# Substitutions in a minibinder against SecB

The binder covers an exposed strand of preprotein translocase subunit SecB from Micrococcales, along with the neighboring sheet, part of a helix and the C-terminal tail.

Target sequence: MLSEPSADVRELVQGAQLDKVFCRLASVELLDEEREGGESPLLAGLTIGRRKGAPDDQTRDFRITLDLAAHLPSADLRTVFVAQYSAPVDLGDLLTDEIITEYANHVAVMTLLPYIRESLADLGRRVGVDFTLPILQRGQMMFETPDPGTAPPS

Starting binder, an 88-residue minibinder: SDDEYMRFLIFLDMPGPAGKLFRKVQEEYGNEIYEFWRENEDMPKEEKAKRFEKLLRRLLRKAAKKNGISEKTVERVHDLVMDFVRRQ

Predicted starting complex, target first:
Amino acid sequence: MLSEPSADVRELVQGAQLDKVFCRLASVELLDEEREGGESPLLAGLTIGRRKGAPDDQTRDFRITLDLAAHLPSADLRTVFVAQYSAPVDLGDLLTDEIITEYANHVAVMTLLPYIRESLADLGRRVGVDFTLPILQRGQMMFETPDPGTAPPS
Amino acid sequence: SDDEYMRFLIFLDMPGPAGKLFRKVQEEYGNEIYEFWRENEDMPKEEKAKRFEKLLRRLLRKAAKKNGISEKTVERVHDLVMDFVRRQ
């Protein structure tokens, strides 16, 4: 189910700008033999990053990278897309791992999925495979922050 | 100077025991996986993948044993995730 974003994430939504979206990698491999079983696993990896700014910079940059692999019966597909953002420097204290991850779940993943869907469809066409990434509702692809209470033994 | 702080999180969408196993690992051991990637950010990529492979196998087996999931499923999930990790 969709949950409400935190106050910190709502503030970041209002102040952050999407500067660009770009693809770092797009690949497709047609398989010699079809996979058995009828399953088509979908794997996705989320990477966040931020840039330490100079003291007089007006903005702080952060990025969300979404790496997505689809294992179809006849083909393996992979894309890596990056959403590059900037926020006003006075919001720089919000750029923690937890807040950026929550921002990705509410905003950046949904921003990137149409680009990924189009790219995967195009890659499939190149090898004669029709594939459309399913339409995902907000919250269906979520990357959870682990519970802080389960810290490893020292 | 530029910093990049990597937080490597994985989502696996797959029906059946493989999907269940991965969700259980994330629920019970997700913090351990997160701390591995954070603590080893500077480790060379090949060595990092080798160490993660062992960690992931151990955690998958622990979750599988608790949840009555077969070793065959453990190896399937391990292979899928490690293939994904190694292609980065």

The binder's first strand pairs with target Leu42, Ala44 and Leu46. Its first helix meets the tail, and its third helix lies over the sheet. All structures and binding outcomes here are computational predictions, not experimental measurements. Substitutions are always in the binder, and each trial is built on and compared with the current lead, initially the starting design.

## Trial 1

Glu35 to Asp with Phe84 to Ser: probable large impairment. The model cannot place this variant reliably. Glu35, in the first helix, has no stable target contact, whereas Phe84, in the third, covers target Leu43, Ala44, Gly45, Asp67 and Ala69. Losing that ring is the likelier cause, though the pairing leaves this unproven.

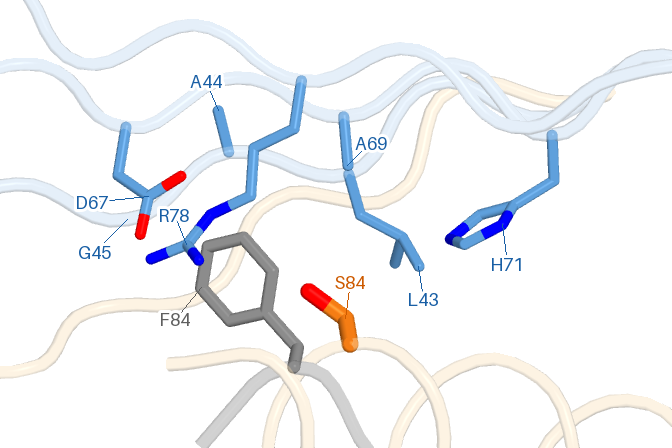
Phe84 to Ser near target Leu43, Gly45 and Asp67, with the old side chain gray, the new one orange and target residues blue. Only one of the repeated predictions is pictured each time, with dashes for its possible hydrogen bonds; the text counts only contacts that most of the models share.

## Trial 2

If we introduce Phe84 to Leu alone, we see looser predicted binding. Leucine only grazes target Ala44, Gly45 and Asp67, although binder Leu80 gains contact with target Leu43. This patch of mostly small residues appears to need a broad, flat ring more than hydrophobicity alone.

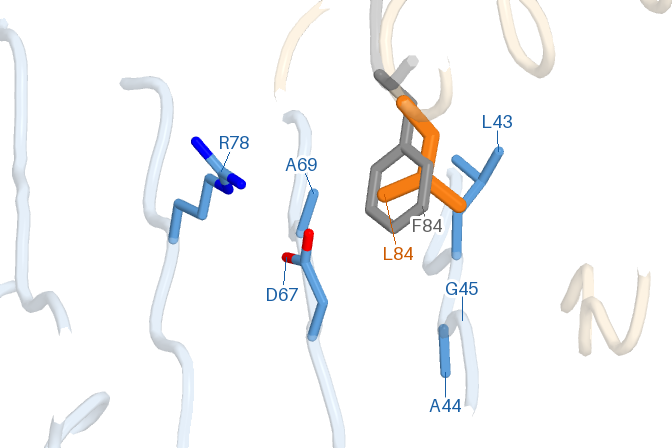
Phe84 to Leu beside target Ala44, Gly45 and Asp67.

## Trial 3

Introducing Leu80 to Val and Arg87 to Lys, both in the third helix, decreases predicted affinity. Valine keeps target Pro41 and adds Leu43. Lysine trades an uneasy proximity to positively charged target Arg78 for a backbone hydrogen bond to it and a salt bridge with target Asp76. These gains may be outweighed elsewhere, as binder Arg7 loses target Thr101 and binder Met14 loses target Glu39.

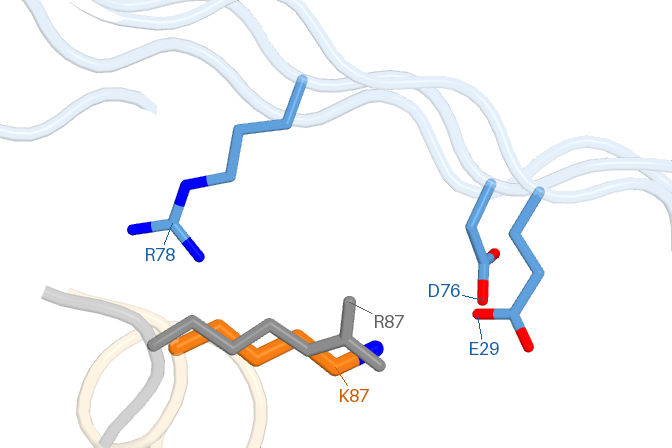
Arg87 to Lys near target Asp76 and Arg78.

## Trial 4

With Glu4 to Asn and Leu80 to Phe, the binder is expected to hold the target less firmly. Strand position 4 goes from brushing target Gly49 and Arg50 to pairing backbones with Arg50, while Phe80 simply retains target Pro41. Binder Arg7 again loses target Thr101, but the contacts offer no clear explanation.

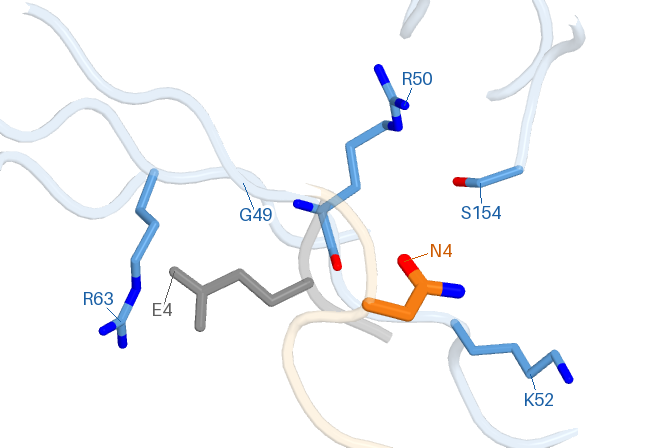
Glu4 to Asn beside target Gly49 and Arg50.

## Trial 5

Annotation for Arg7 to Lys with Arg76 to Tyr: predicted to reduce affinity. On the strand, lysine keeps target Ile48 and Asp97 but loses Pro146 and arginine's hydrogen bonds to Asp97 and Thr101. In the third helix, tyrosine gives up the salt bridge with target Glu39 and only skims Pro41. Either loss could matter.

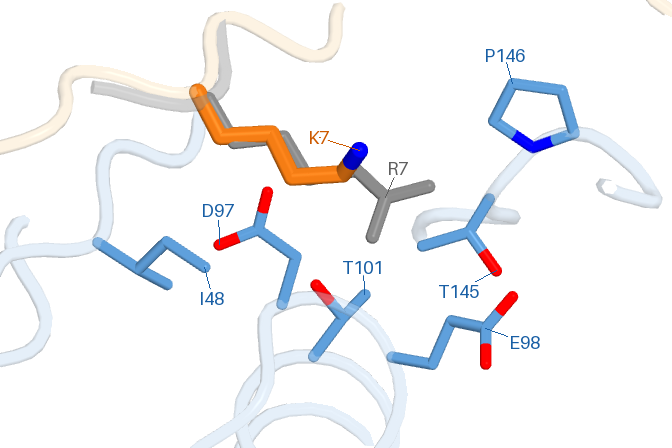
Arg7 to Lys near target Ile48, Asp97 and Thr101.

## Trial 6

Tyr5 to Val with Arg7 to Gln: probable large impairment. No dependable binding arrangement emerges from the model. Both original strand residues touch and hydrogen-bond to target Asp97, so removing them together may leave this end of the strand poorly anchored.

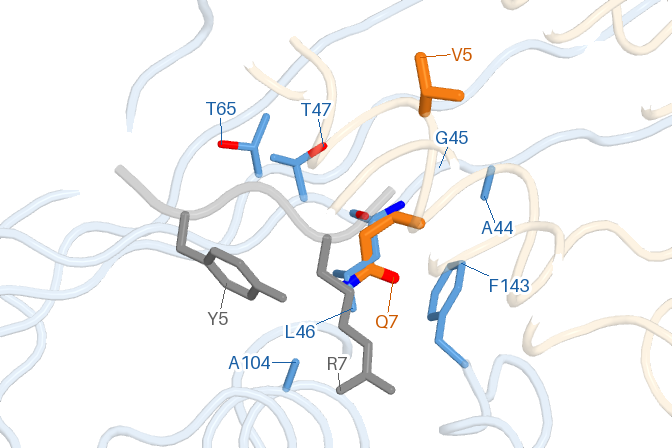
Tyr5 to Val and Arg7 to Gln, overlaid on the earlier design's pose near target Leu46, Thr47 and Phe143.

## Trial 7

If we introduce Phe8 to Leu and Leu12 to Gln, we see much looser predicted binding. The binder shifts. Leu8 meets target Ile48, where phenylalanine brushed Leu46 and Thr47. Gln12 leaves target Leu43 for Ala44, Met141 and Phe143, and hydrogen-bonds to the Ala44 and Met142 backbones. Binder Arg7 loses target Ile48, Asp97 and Thr101, suggesting an unfavorable slip of the strand.

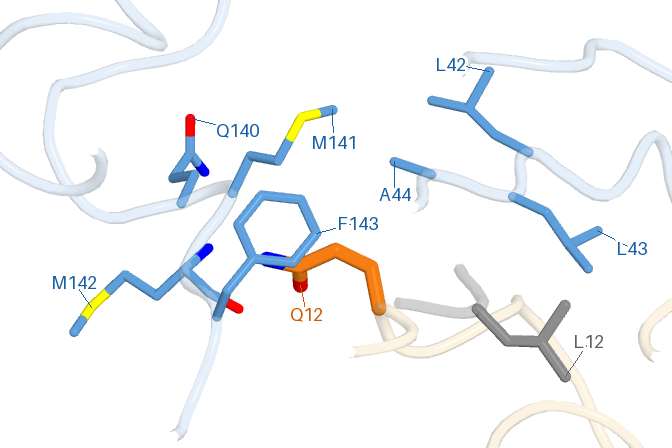
Leu12 to Gln among target Leu43, Ala44, Met141 and Phe143.

## Trial 8

Introducing Arg7 to His and Phe8 to Ala leaves predicted affinity about unchanged. Histidine gives up arginine's contacts and merely grazes target Leu46 and Thr47. However, Ala8 now pairs backbones with target Leu46, and binder Met6 with target Ile48. Added strand pairing may offset the side-chain losses.

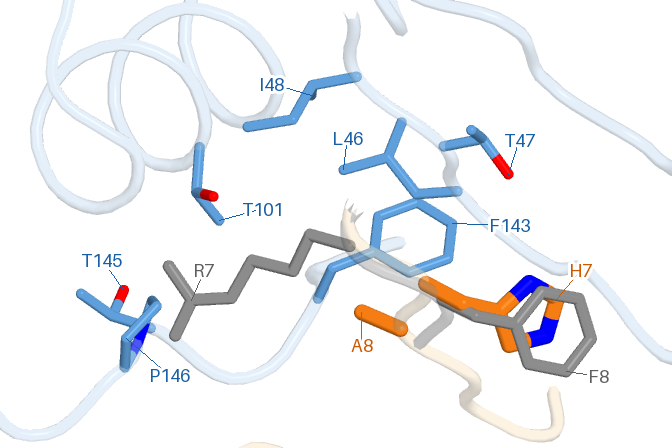
Arg7 to His and Phe8 to Ala near target Leu46, Thr47 and Ile48.

## Trial 9

With Asn31 to His, the binder is expected to hold the target about as firmly. This first-helix position keeps target Pro146 and adds Ala151 and Pro152. Extra contact with a possibly flexible tail seems to be worth little.

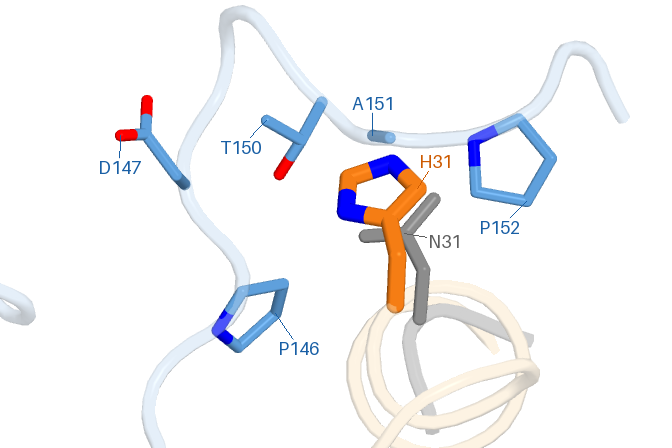
Asn31 to His beside target Pro146, Ala151 and Pro152.

## Trial 10

Annotation for Phe84 to Asn with Arg87 to Tyr: predicted to reduce affinity sharply. Of the ring's former partners, asparagine keeps only target Leu43, adding a backbone hydrogen bond to Arg78. Tyrosine rests against target Arg78, removing the like-charge pairing. Binder Arg7 also loses several partners. The result fits a need for the Phe84 ring without isolating it.

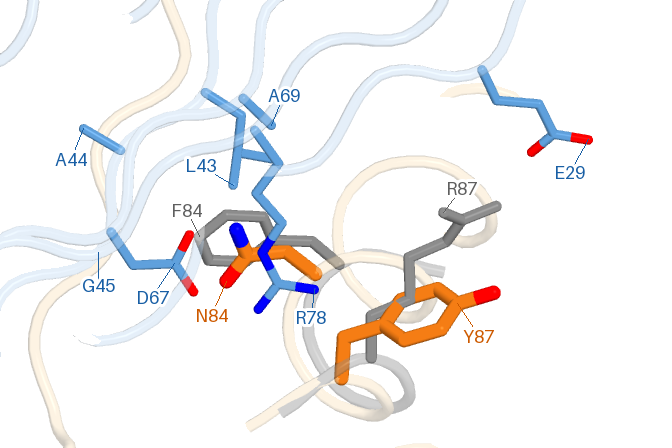
Phe84 to Asn and Arg87 to Tyr near target Leu43, Asp67 and Arg78.

## Trial 11

Asp3 to Trp with Tyr5 to Phe: probable improvement. Aspartate only skims target Arg50, Arg51 and Lys52, but tryptophan lies across Gly49, Arg50, Arg51, Asp61, Phe62, Arg63 and Gln84. Its indole plausibly suits the space over glycine and the flanking arginines. Position 5 loses its hydroxyl and moves from target Asp97 to Thr47, while binder Met6 pairs backbones with target Ile48. Credit cannot be divided, and both substitutions enter the current lead.

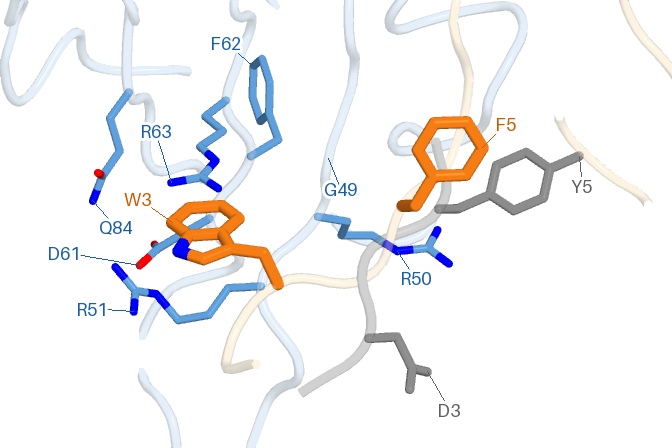
Asp3 to Trp and Tyr5 to Phe near target Gly49, Arg51 and Arg63, with the old binder overlaid on the new pose.

## Trial 12

If we introduce Met6 to Gln and Pro15 to Arg, we see looser predicted binding. Glutamine keeps the backbone bond to target Ile48 but loses methionine's side-chain contacts, including Thr96, Asp97 and Ile100. In the loop after the strand, arginine makes less contact with target Glu39 than proline does, despite the opposite charges. Binder Glu4 also loses its salt bridge with target Arg50, so the cause is uncertain.

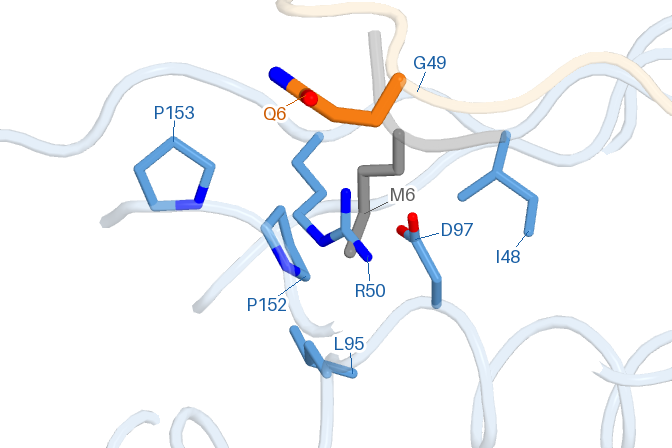
Met6 to Gln near target Ile48, Arg50 and Asp97.

## Trial 13

Introducing Asp13 to Ile decreases predicted affinity. This strand position keeps its backbone bond to target Leu42 and adds hydrophobic contact with it. Farther along, binder Glu4 loses contact with target Arg50, and binder Met6 with target Gly49 and Thr96. The local gain may come at the expense of the strand's other end.

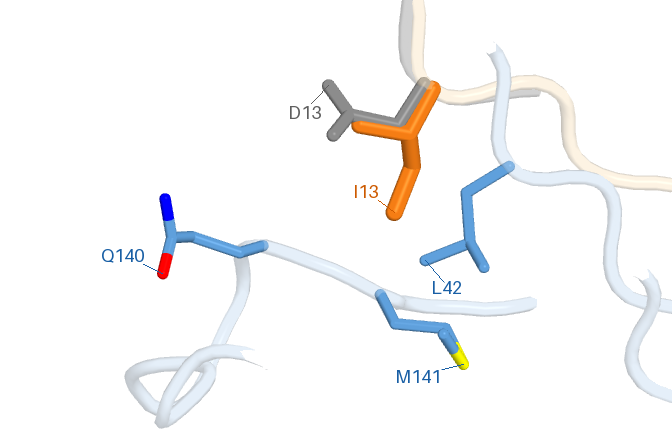
Asp13 to Ile beside target Leu42, Gln140 and Met141.

## Trial 14

With Arg7 to Ile, the binder is expected to hold the target about as firmly. Isoleucine still touches target Ile48 and Asp97, but the Ile48 backbone bond, Glu98 salt bridge and Thr101 hydrogen bond disappear. Arginine's polar contacts therefore seem dispensable in the current lead.

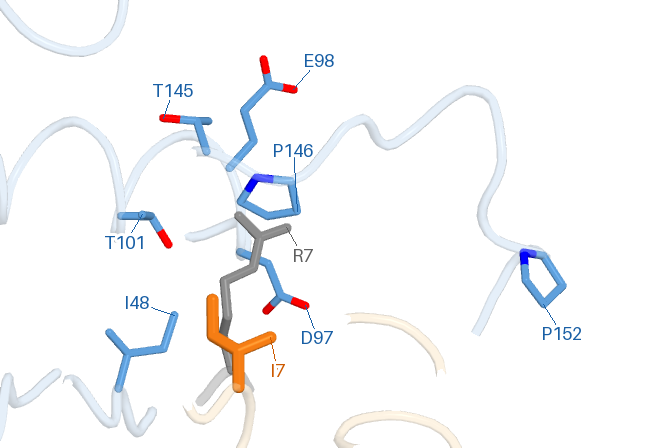
Arg7 to Ile near target Ile48, Glu98 and Thr101.

## Trial 15

Annotation for Met6 to Leu with Asn31 to Ser: predicted to reduce affinity. Leucine keeps the backbone bond to target Ile48 and touches Arg50 and Asp97, but no longer reaches Thr96 or Ile100. The shorter serine only brushes target Pro146 and Ala151, and binder Ser1 loses its bond to target Lys52. Neither substitution can be singled out.

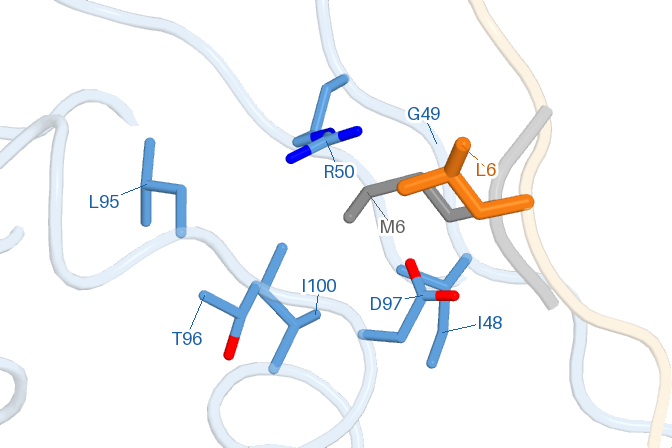
Met6 to Leu near target Ile48, Arg50, Asp97 and Ile100.

## Trial 16

Leu12 to Phe with Arg87 to Trp: probable large impairment. Phenylalanine adds target Leu42 to the existing Leu43 contact, and tryptophan leans on target Arg78 in place of a backbone hydrogen bond. Meanwhile, binder Ser1, Asp2 and Glu4 lose contacts with target Lys52, Arg51 and Arg50, respectively. The added bulk may unseat the binder's N-terminus.

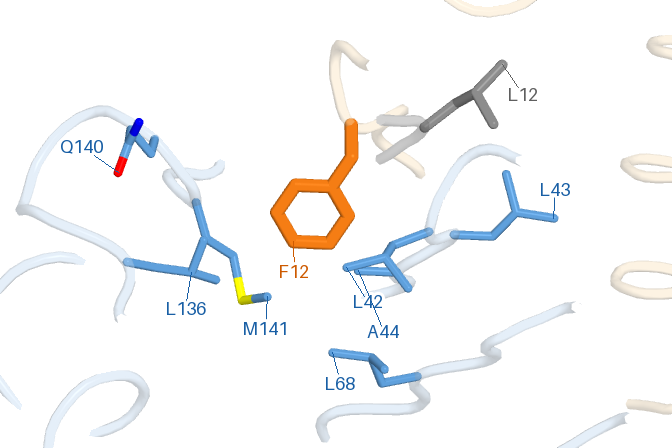
Leu12 to Phe beside target Leu42 and Leu43.

## Trial 17

If we introduce Leu9 to Gly, we see tighter predicted binding. Position 9 loses contact with target Phe143 but keeps its backbone bond to Leu46. Binder Asp2 gains contact with target Arg51, and binder Arg7 leaves target Asp97 and bonds to the Glu144 backbone. Glycine usually destabilizes strands, but here it may relieve crowding against the tail. Gly9 joins the current lead.

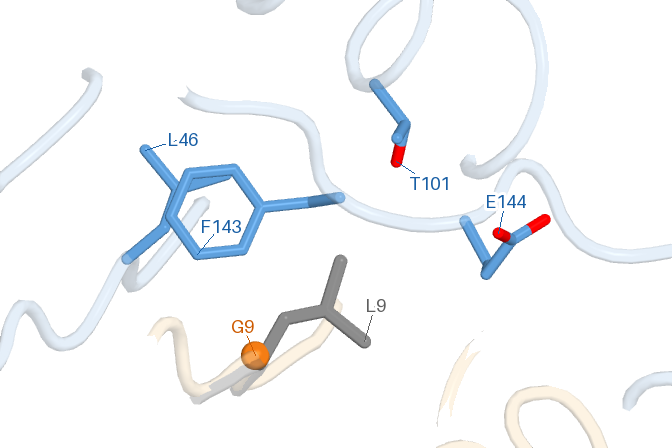
Leu9 to Gly near target Leu46 and Phe143.

## Trial 18

Introducing Phe5 to Glu and Met6 to Leu increases predicted affinity. Glutamate keeps target Thr47, adds Gly49 and forms a salt bridge with Arg63. Leucine retains only the backbone bond to target Ile48. Binder Arg7 moves from target Ile48 to Thr47, and binder Phe8 pairs with target Leu46. Since Leu6 also appears in the unfavorable trial 15, charge complementarity at position 5 is the likelier benefit, though it is not isolated. Both substitutions are kept.

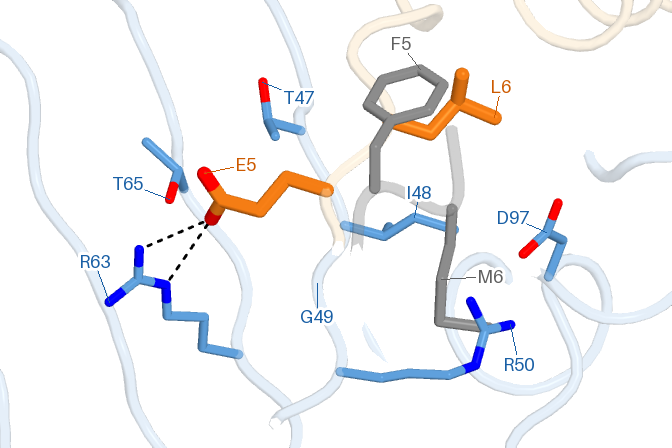
Phe5 to Glu and Met6 to Leu near target Thr47, Ile48 and Arg63.

## What the target wants

The best design overall comes from trial 18 and carries Trp3, Glu5, Leu6 and Gly9. It is predicted to bind far better than the start, with a confidently modelled interface.

Final sequence: SDWEELRFGIFLDMPGPAGKLFRKVQEEYGNEIYEFWRENEDMPKEEKAKRFEKLLRRLLRKAAKKNGISEKTVERVHDLVMDFVRRQ

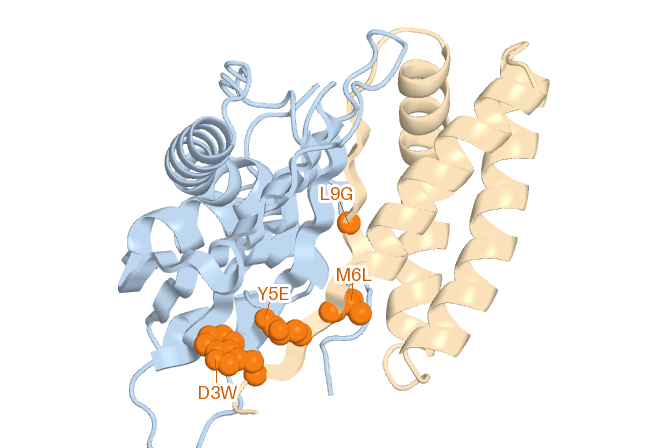
The final complex, with the target pale blue, the binder pale orange and side chains that differ from the start as orange spheres.

The predictions favor a binder strand paired along target Leu42 through Lys52, with a broad aromatic at each end of the site: Trp3 over target Gly49 and its neighboring arginines, and third-helix Phe84 over target Ala44 and Gly45. They also favor an acidic residue at position 5 facing target Arg63, and glycine over leucine at position 9. Support for Trp3 and Glu5 comes only from paired substitutions.

Binder Phe8 and Phe11 supply hydrophobic contact with the target's strand and tail, while binder Arg38 and Arg76 form salt bridges with target Asp97 and Glu39. Positions 7 and 31 tolerate some change.

The predictions disfavor smaller or polar replacements for Phe84, and isoleucine at position 13. Changes to binder Leu12, Leu80 and Arg87 warrant caution, although each is tested only in combination. Above all, the predictions disfavor local gains that come with lost contacts elsewhere along the strand.